# Reading a minibinder interface on DNA topoisomerase IV

Target, DNA topoisomerase IV from Flavobacteriaceae (possibly a single domain): MNKIFIAITCFLILSCSGQKSCVDFRNGRFSLTSEVGTSFIERKENEQIETADGINYYADVEWINDCTYLLKNHRNHDKLIDKEEIGHIYKVEILQIFKDSIKIRTTANYTDFVVESTLQILE

Starting binder, 70 residues: EEVVRRFPAPPSLMAGITAEEIKARVEAGKLEELSPEETAEIKIIKETPLDEDVTVLRDEDGRYFFAVRR

Structure prediction before any mutation:
């Protein structure tokens, strides 16, 4: 009679394997597609490159907790993309993790825009 | 007739912006308007219409702007 309970417990344990957490995305490659086009993102723990239409957007990355990072100093190689980027801080929060994608929320310290988007996980 | 407005942002912030949100911020006076002289200096490489009134512009240096009709 109790053998059925043991089998059910084993299924539950197996279903938990393979879950990812926010820290698994400190490094990786992603794509983002929207009405304005597709960009490709490569993030290493302290730097991110986002490429859109042949233009590279390098940014400094600072993780402030497991699921939230800041982007600063957006630049094309050694030159800021805009002089007004001085002092701009973008906060990115991972909201949900799916098998092949993550849902994020982005805000910035100079505007009250709140943007939610989905990053596709690339190998 | 369109008025160009600056929005310094990376691509990932631009990805979720809607025409309705841009129009609301224009009506509230929250978007910096470029002068005709400033507008003439930008070299646009891509235009992406969001609706009949709002177009996202990208220049050769990677900056984003909005062209908004009255």

The site is mostly strands and loops. It offers aromatic and aliphatic surfaces, including target V36, Y57, Y90, F113 and V115, alongside the acidic E50, D53, D82, E84 and D112. The binder meets it with its strands, its first helix and a proline-rich loop. All structures and binding outcomes here are predictions, with no affinity measurements behind them.

## Round 1: K30->Y

With K30->Y, in a binder loop, the modelled interaction is essentially unchanged. Lysine forms a salt bridge with target D112, while tyrosine finds no lasting partner, so this bridge appears dispensable. The starting design remains the running best.

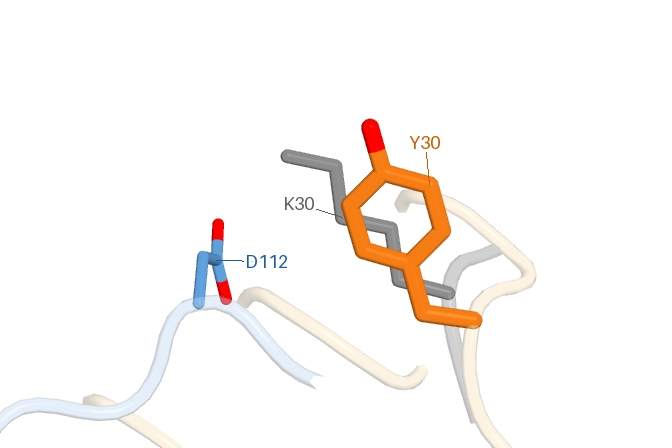
K30->Y near target D112, with the old side chain gray, the new one orange and target residues blue. Dashes in these pictures mark polar contacts in a single prediction; the description keeps to bonds found in a majority of the models.

## Round 2: V56->F

V56->F, in binder strand 3, underperforms in silico and is dropped. Both side chains rest against target V36, but binder T48 now loses its own contact there. The larger ring may crowd a patch that two small residues can share.

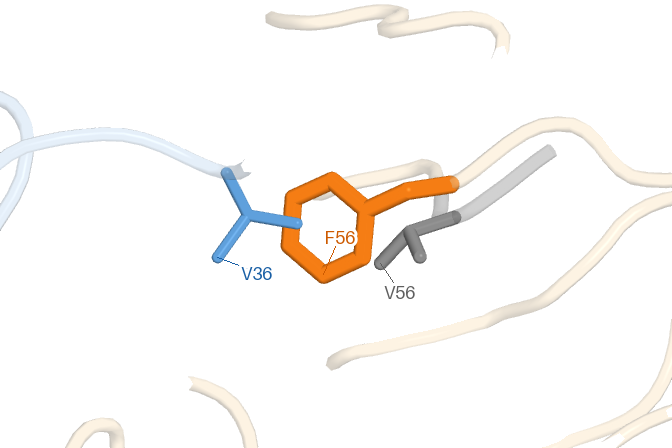
V56->F beside target V36.

## Round 3: F7->R

The modelled interaction gets weaker with F7->R in binder strand 1. Phenylalanine packs against target F113, whereas arginine only grazes target E84, H88 and Y110. Binder L31 picks up a contact with F113, but apparently cannot make up for the missing ring. F7 stays.

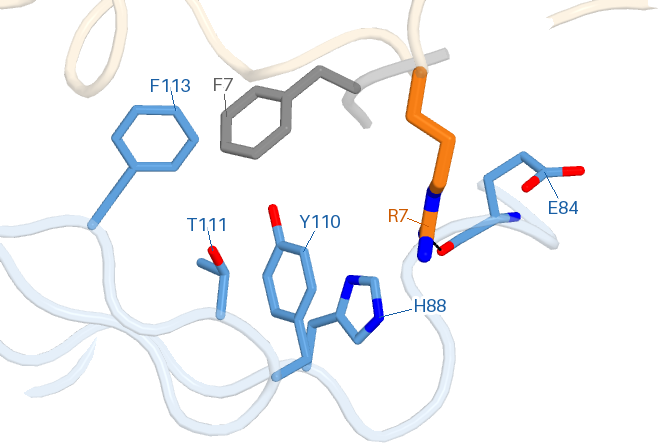
F7->R with target E84, H88, Y110, T111 and F113.

## Round 4: E32->D

E32->D, in a binder loop, performs about as well as the running best in silico and is not kept. Glutamate lies near the like-charged target E84, and the shorter aspartate has no persistent contact. Any repulsion relieved here seems minor.

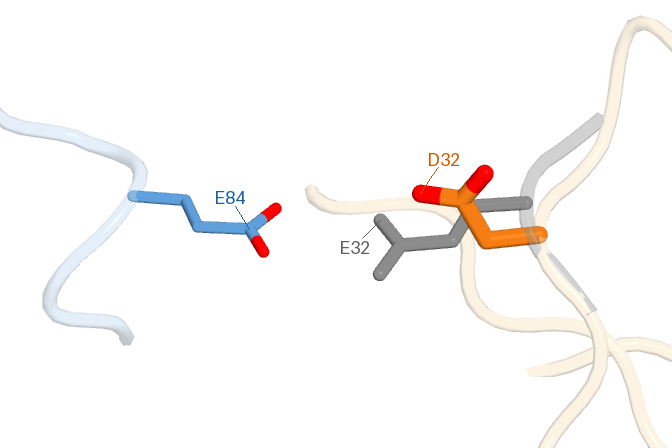
E32->D near target E84.

## Round 5: K46->F

K46->F, in binder strand 2, makes the modelled interaction much weaker and is discarded. Lysine hydrogen-bonds to the backbone of target V36, and both packs and forms a salt bridge with target D53. Phenylalanine can supply neither polar bond, which may explain why the variant cannot be placed reliably.

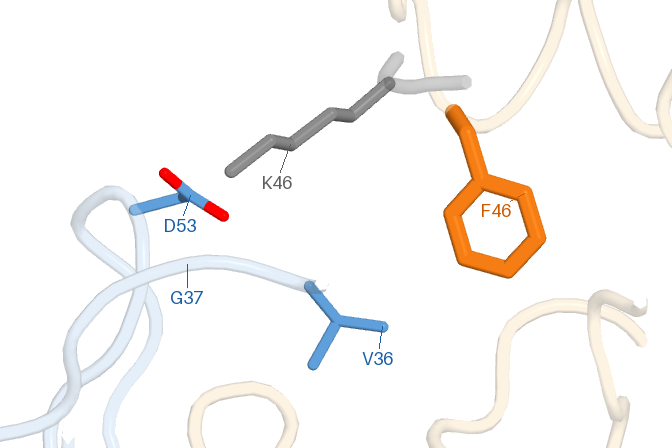
K46->F laid onto the earlier design's pose, with target V36, G37 and D53.

## Round 6: G62->I

G62->I, in binder strand 4, underperforms badly in silico, so glycine stays. Its backbone hydrogen-bonds to target Y57, while the variant has no trustworthy bound arrangement. A side chain branched close to the backbone may lack room, or may disfavor the shape glycine adopts.

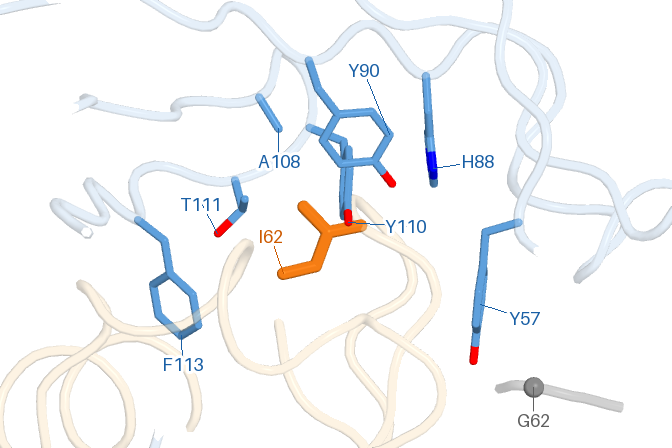
G62->I laid onto the earlier design's pose, with target residues including Y57, H88 and Y90.

## Round 7: K46->E

Reversing a charge in binder strand 2 with K46->E weakens the modelled interaction. Lysine's bonds to target V36 and D53 give way to a carboxylate near the negative D53. Together with round 5, this suggests that the position needs a positive hydrogen-bond donor. K46 is retained.

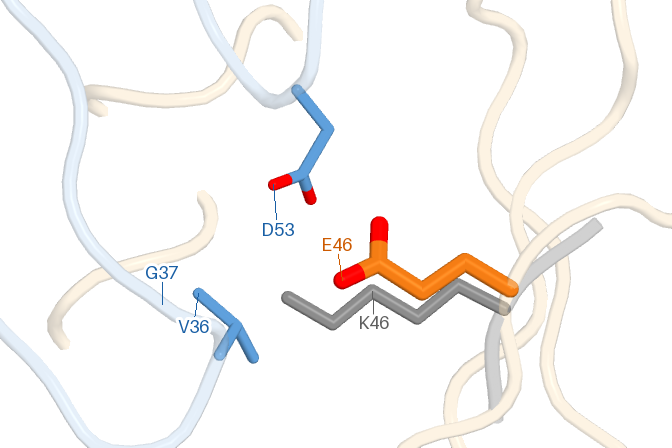
K46->E with target V36, G37 and D53.

## Round 8: F7->M/T48->L

F7->M/T48->L, in binder strands 1 and 2, falls far below the running best in silico and is dropped. The original residues contact target F113 and V36 respectively, and the variant has no dependable pose. Losing the ring or crowding V36 could each be responsible, and this pairing cannot separate them.

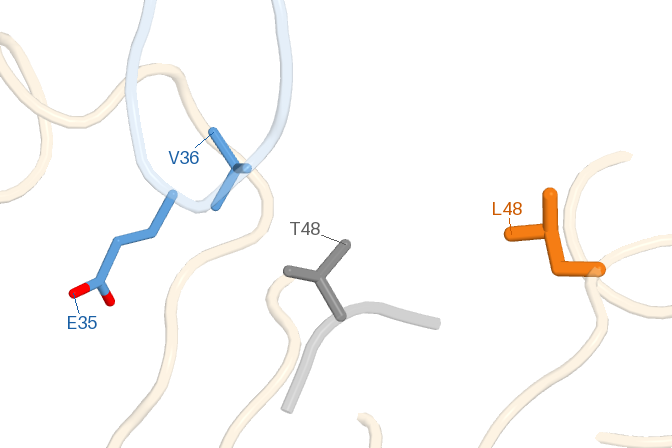
T48->L laid onto the earlier design's pose, with target E35 and V36.

## Round 9: E21->L/E60->D

The modelled interaction holds roughly level with E21->L/E60->D, in binder helix 1 and a loop. Leucine lies against target F113 just as glutamate does, and either acid at 60 merely brushes target I55. Extra hydrophobicity at 21 brings no evident gain in this pairing, and neither mutation is kept.

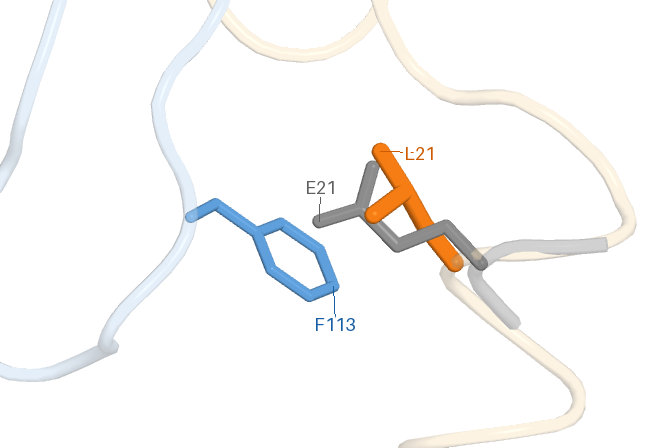
E21->L against target F113.

## Round 10: A9->I/R25->M/G62->Q

A9->I/R25->M/G62->Q, spanning the binder's proline-rich loop, helix 1 and strand 4, underperforms in silico. Where alanine hardly reaches the target, I9 packs against Y90 and F113. Binder M25 keeps arginine's contact with target F113 but loses the salt bridge to D112. Binder Q62 trades glycine's backbone bond to target Y57 for packing on I55 and Y57 and hydrogen bonds to the A52 and I55 backbones.

Meanwhile, binder P11 leaves target A52, and binder E21 and I22 leave F113. New contacts may thus come at the expense of existing ones, though no single mutation can be blamed. All three are dropped.

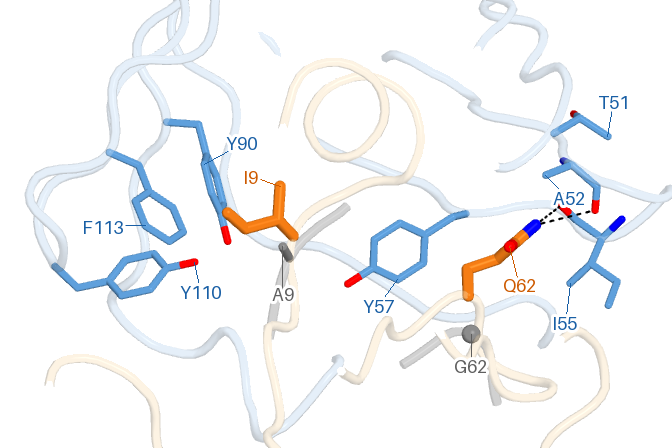
G62->Q and A9->I with target residues including A52, I55, Y57, Y90 and F113.

## Round 11: S12->Q

With S12->Q, in the proline-rich loop, the modelled interaction gets stronger. Serine hydrogen-bonds to target E50 through both side chain and backbone. Glutamine keeps the backbone bond, reaches target Q48 with its amide and packs against I104. Its length probably lets it serve polar and nonpolar neighbors at once. This variant becomes the running best.

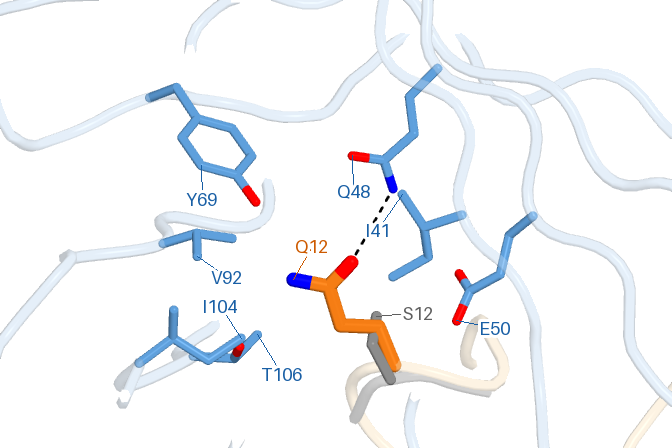
S12->Q with target residues including Q48, E50, I104 and T106.

## Round 12: G62->I

Placed on the Q12 design, G62->I again gives a much weaker modelled interaction, and is rejected. Here the strand 4 glycine only skims target I55, yet isoleucine still leaves the binder without a credible pose. Since glutamine does find a pose in round 10, the difficulty may be isoleucine's branching more than size alone.

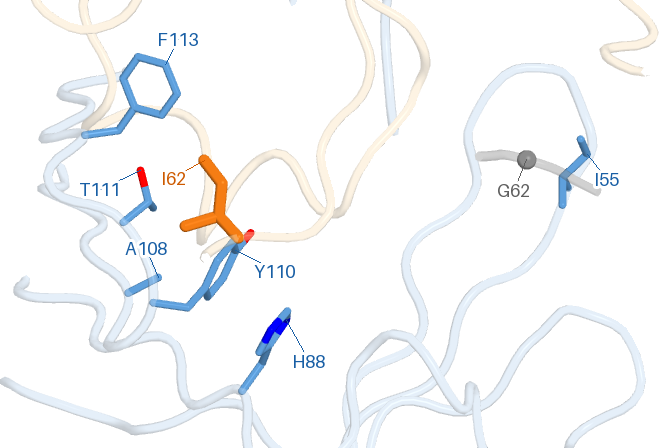
G62->I laid onto the earlier design's pose, with target residues including I55, H88 and Y110.

## Round 13: L13->M/K30->L

L13->M/K30->L, both in binder loops, outperforms the running best in silico and replaces it. Methionine keeps leucine's contacts with target Y90, T106 and V115 and adds T107 and F113, while L30 gives up the D112 salt bridge. Binder F7, P11 and I17 gain contacts with target Y110, S39 and V115 respectively, and binder A9 loses a backbone bond to E85. Flexible methionine may fit this surface better, but it is not tested alone.

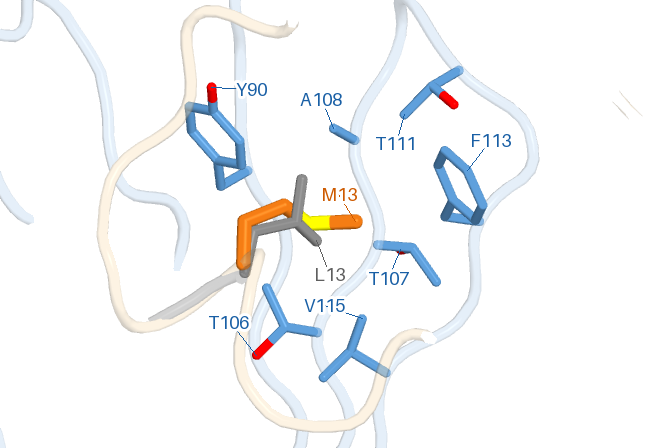
L13->M with target residues including Y90, T106, T107, F113 and V115.

## Round 14: Q12->S/E21->N/V56->L

The modelled interaction gets far weaker with Q12->S/E21->N/V56->L, in the proline-rich loop, helix 1 and strand 3. Serine bonds to target E50 but forfeits glutamine's hydrogen bonds to Q48 and T106 and its packing on L32 and I104. Binder N21 and L56 still touch target F113 and V36 respectively. Binder F7 loses target Y110 and T111, and P11 loses S39, although A9 regains its bond to E85. Round 11 suggests that the return to serine explains part of the decline. Nothing is carried forward.

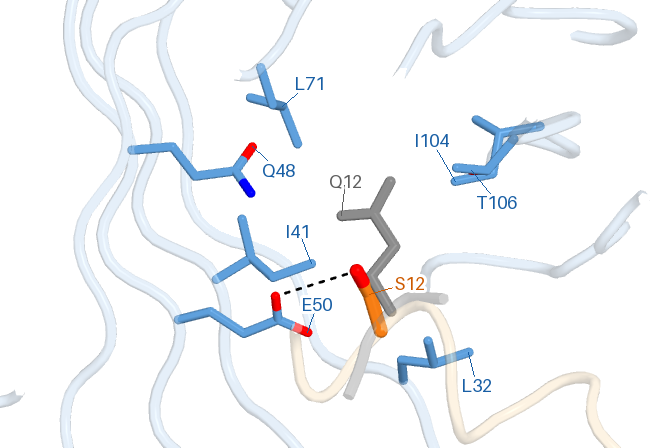
Q12->S with target residues including L32, Q48, E50, I104 and T106.

## Round 15: E47->A/V56->L

E47->A/V56->L, in binder strands 2 and 3, underperforms in silico and is set aside. Neither residue at 47 engages the target, and leucine, like valine, touches target V36. Binder F7 and P11 lose the same contacts as in round 14, while R6 gains a bridge to target D82 and P8 gains contacts with H88 and Y90. The shared V56->L may shift the binder's seating, although an effect of A47 cannot be excluded.

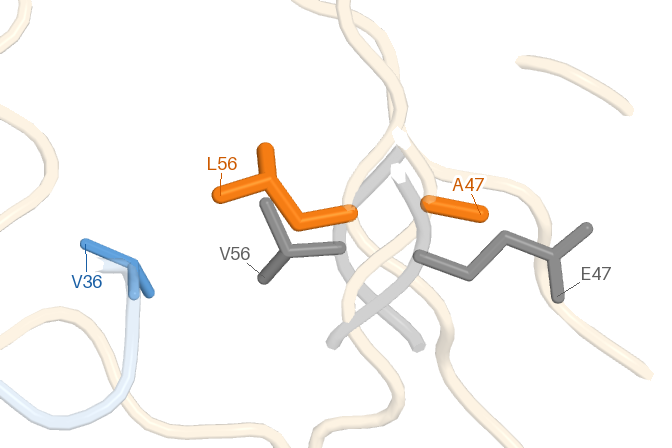
V56->L and E47->A, with target V36.

## Round 16: R6->Q/T39->V/Y64->S

R6->Q/T39->V/Y64->S, in binder strand 1, helix 2 and strand 4, strengthens the modelled interaction and becomes the running best. Arginine's salt bridge to target E84 is replaced by a glutamine hydrogen bond to D82. Position 39 stays clear of the target, and S64 drops tyrosine's faint touch on target Y57.

Binder P8 moves from target E84 to D82, R63 gains packing on D82, and K46 on D53. Binder P11 loses target S39, and R58 loses its bond to the A52 backbone. A better fit around the two aspartates is plausible, but the credit belongs to the set.

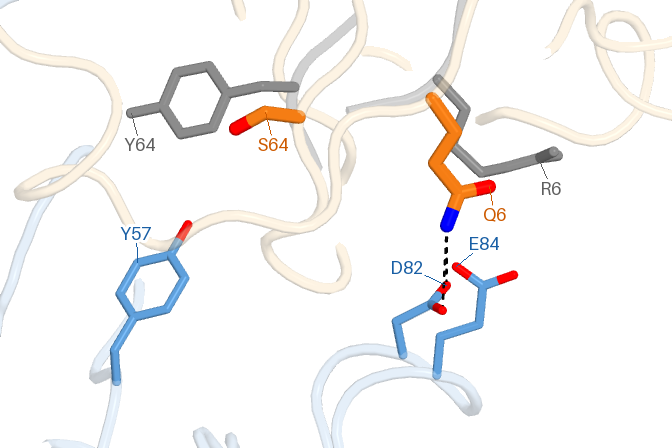
R6->Q and Y64->S with target Y57, D82 and E84.

## Round 17: I17->L

I17->L, in the loop before binder helix 1, underperforms by a wide margin in silico, so isoleucine stays. Both isomers pack against target F113 and V115, though binder F66 loses its contact with F113. Moving the branch may disturb this cluster, but the contacts alone do not explain so large a drop.

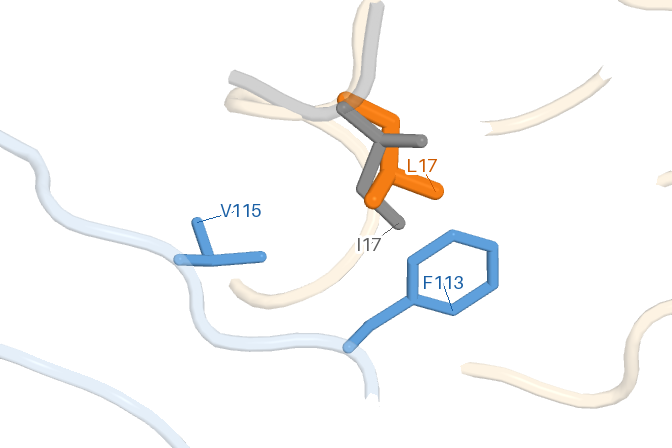
I17->L against target F113 and V115.

## What this target wants from a binder

The best design overall comes from round 16: EEVVRQFPAPPQMMAGITAEEIKARVEAGLLEELSPEEVAEIKIIKETPLDEDVTVLRDEDGRSFFAVRR

It carries R6->Q/S12->Q/L13->M/K30->L/T39->V/Y64->S. Its modelled interaction is far stronger than that of the starting design, and its interface is predicted with confidence.

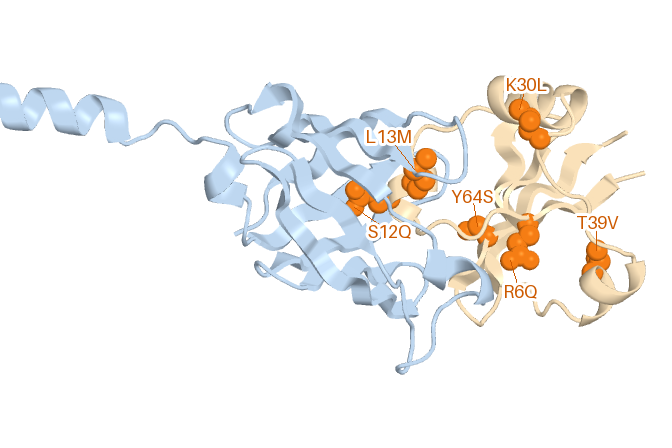
The final complex, with the target pale blue, the binder pale orange and side chains that differ from the start as orange spheres.

The predictions favor a closely fitted hydrophobic cluster around target F113 and V115: an aromatic ring at binder 7, isoleucine at 17 and, with less direct evidence, methionine at 13. Binder P8, P10 and P11, never varied, lie along target D82, Y90 and Y57. Next to them, position 12 suits a long polar side chain, with glutamine reaching target Q48 and T106 while packing against L32 and I104.

Charge appears to matter selectively. The predictions favor lysine at binder 46, facing target D53 and the V36 backbone, whereas the salt bridge from position 30 is expendable and glutamine serves at 6 in the final combination. They also favor small residues at binder 56 and 62, namely valine and glycine, and give no reason to change T48.

The changes to avoid, on these predictions, are an acid or aromatic ring at binder 46, arginine at 7, extra bulk against target V36, isoleucine at binder 62 and even the seemingly conservative leucine at 17.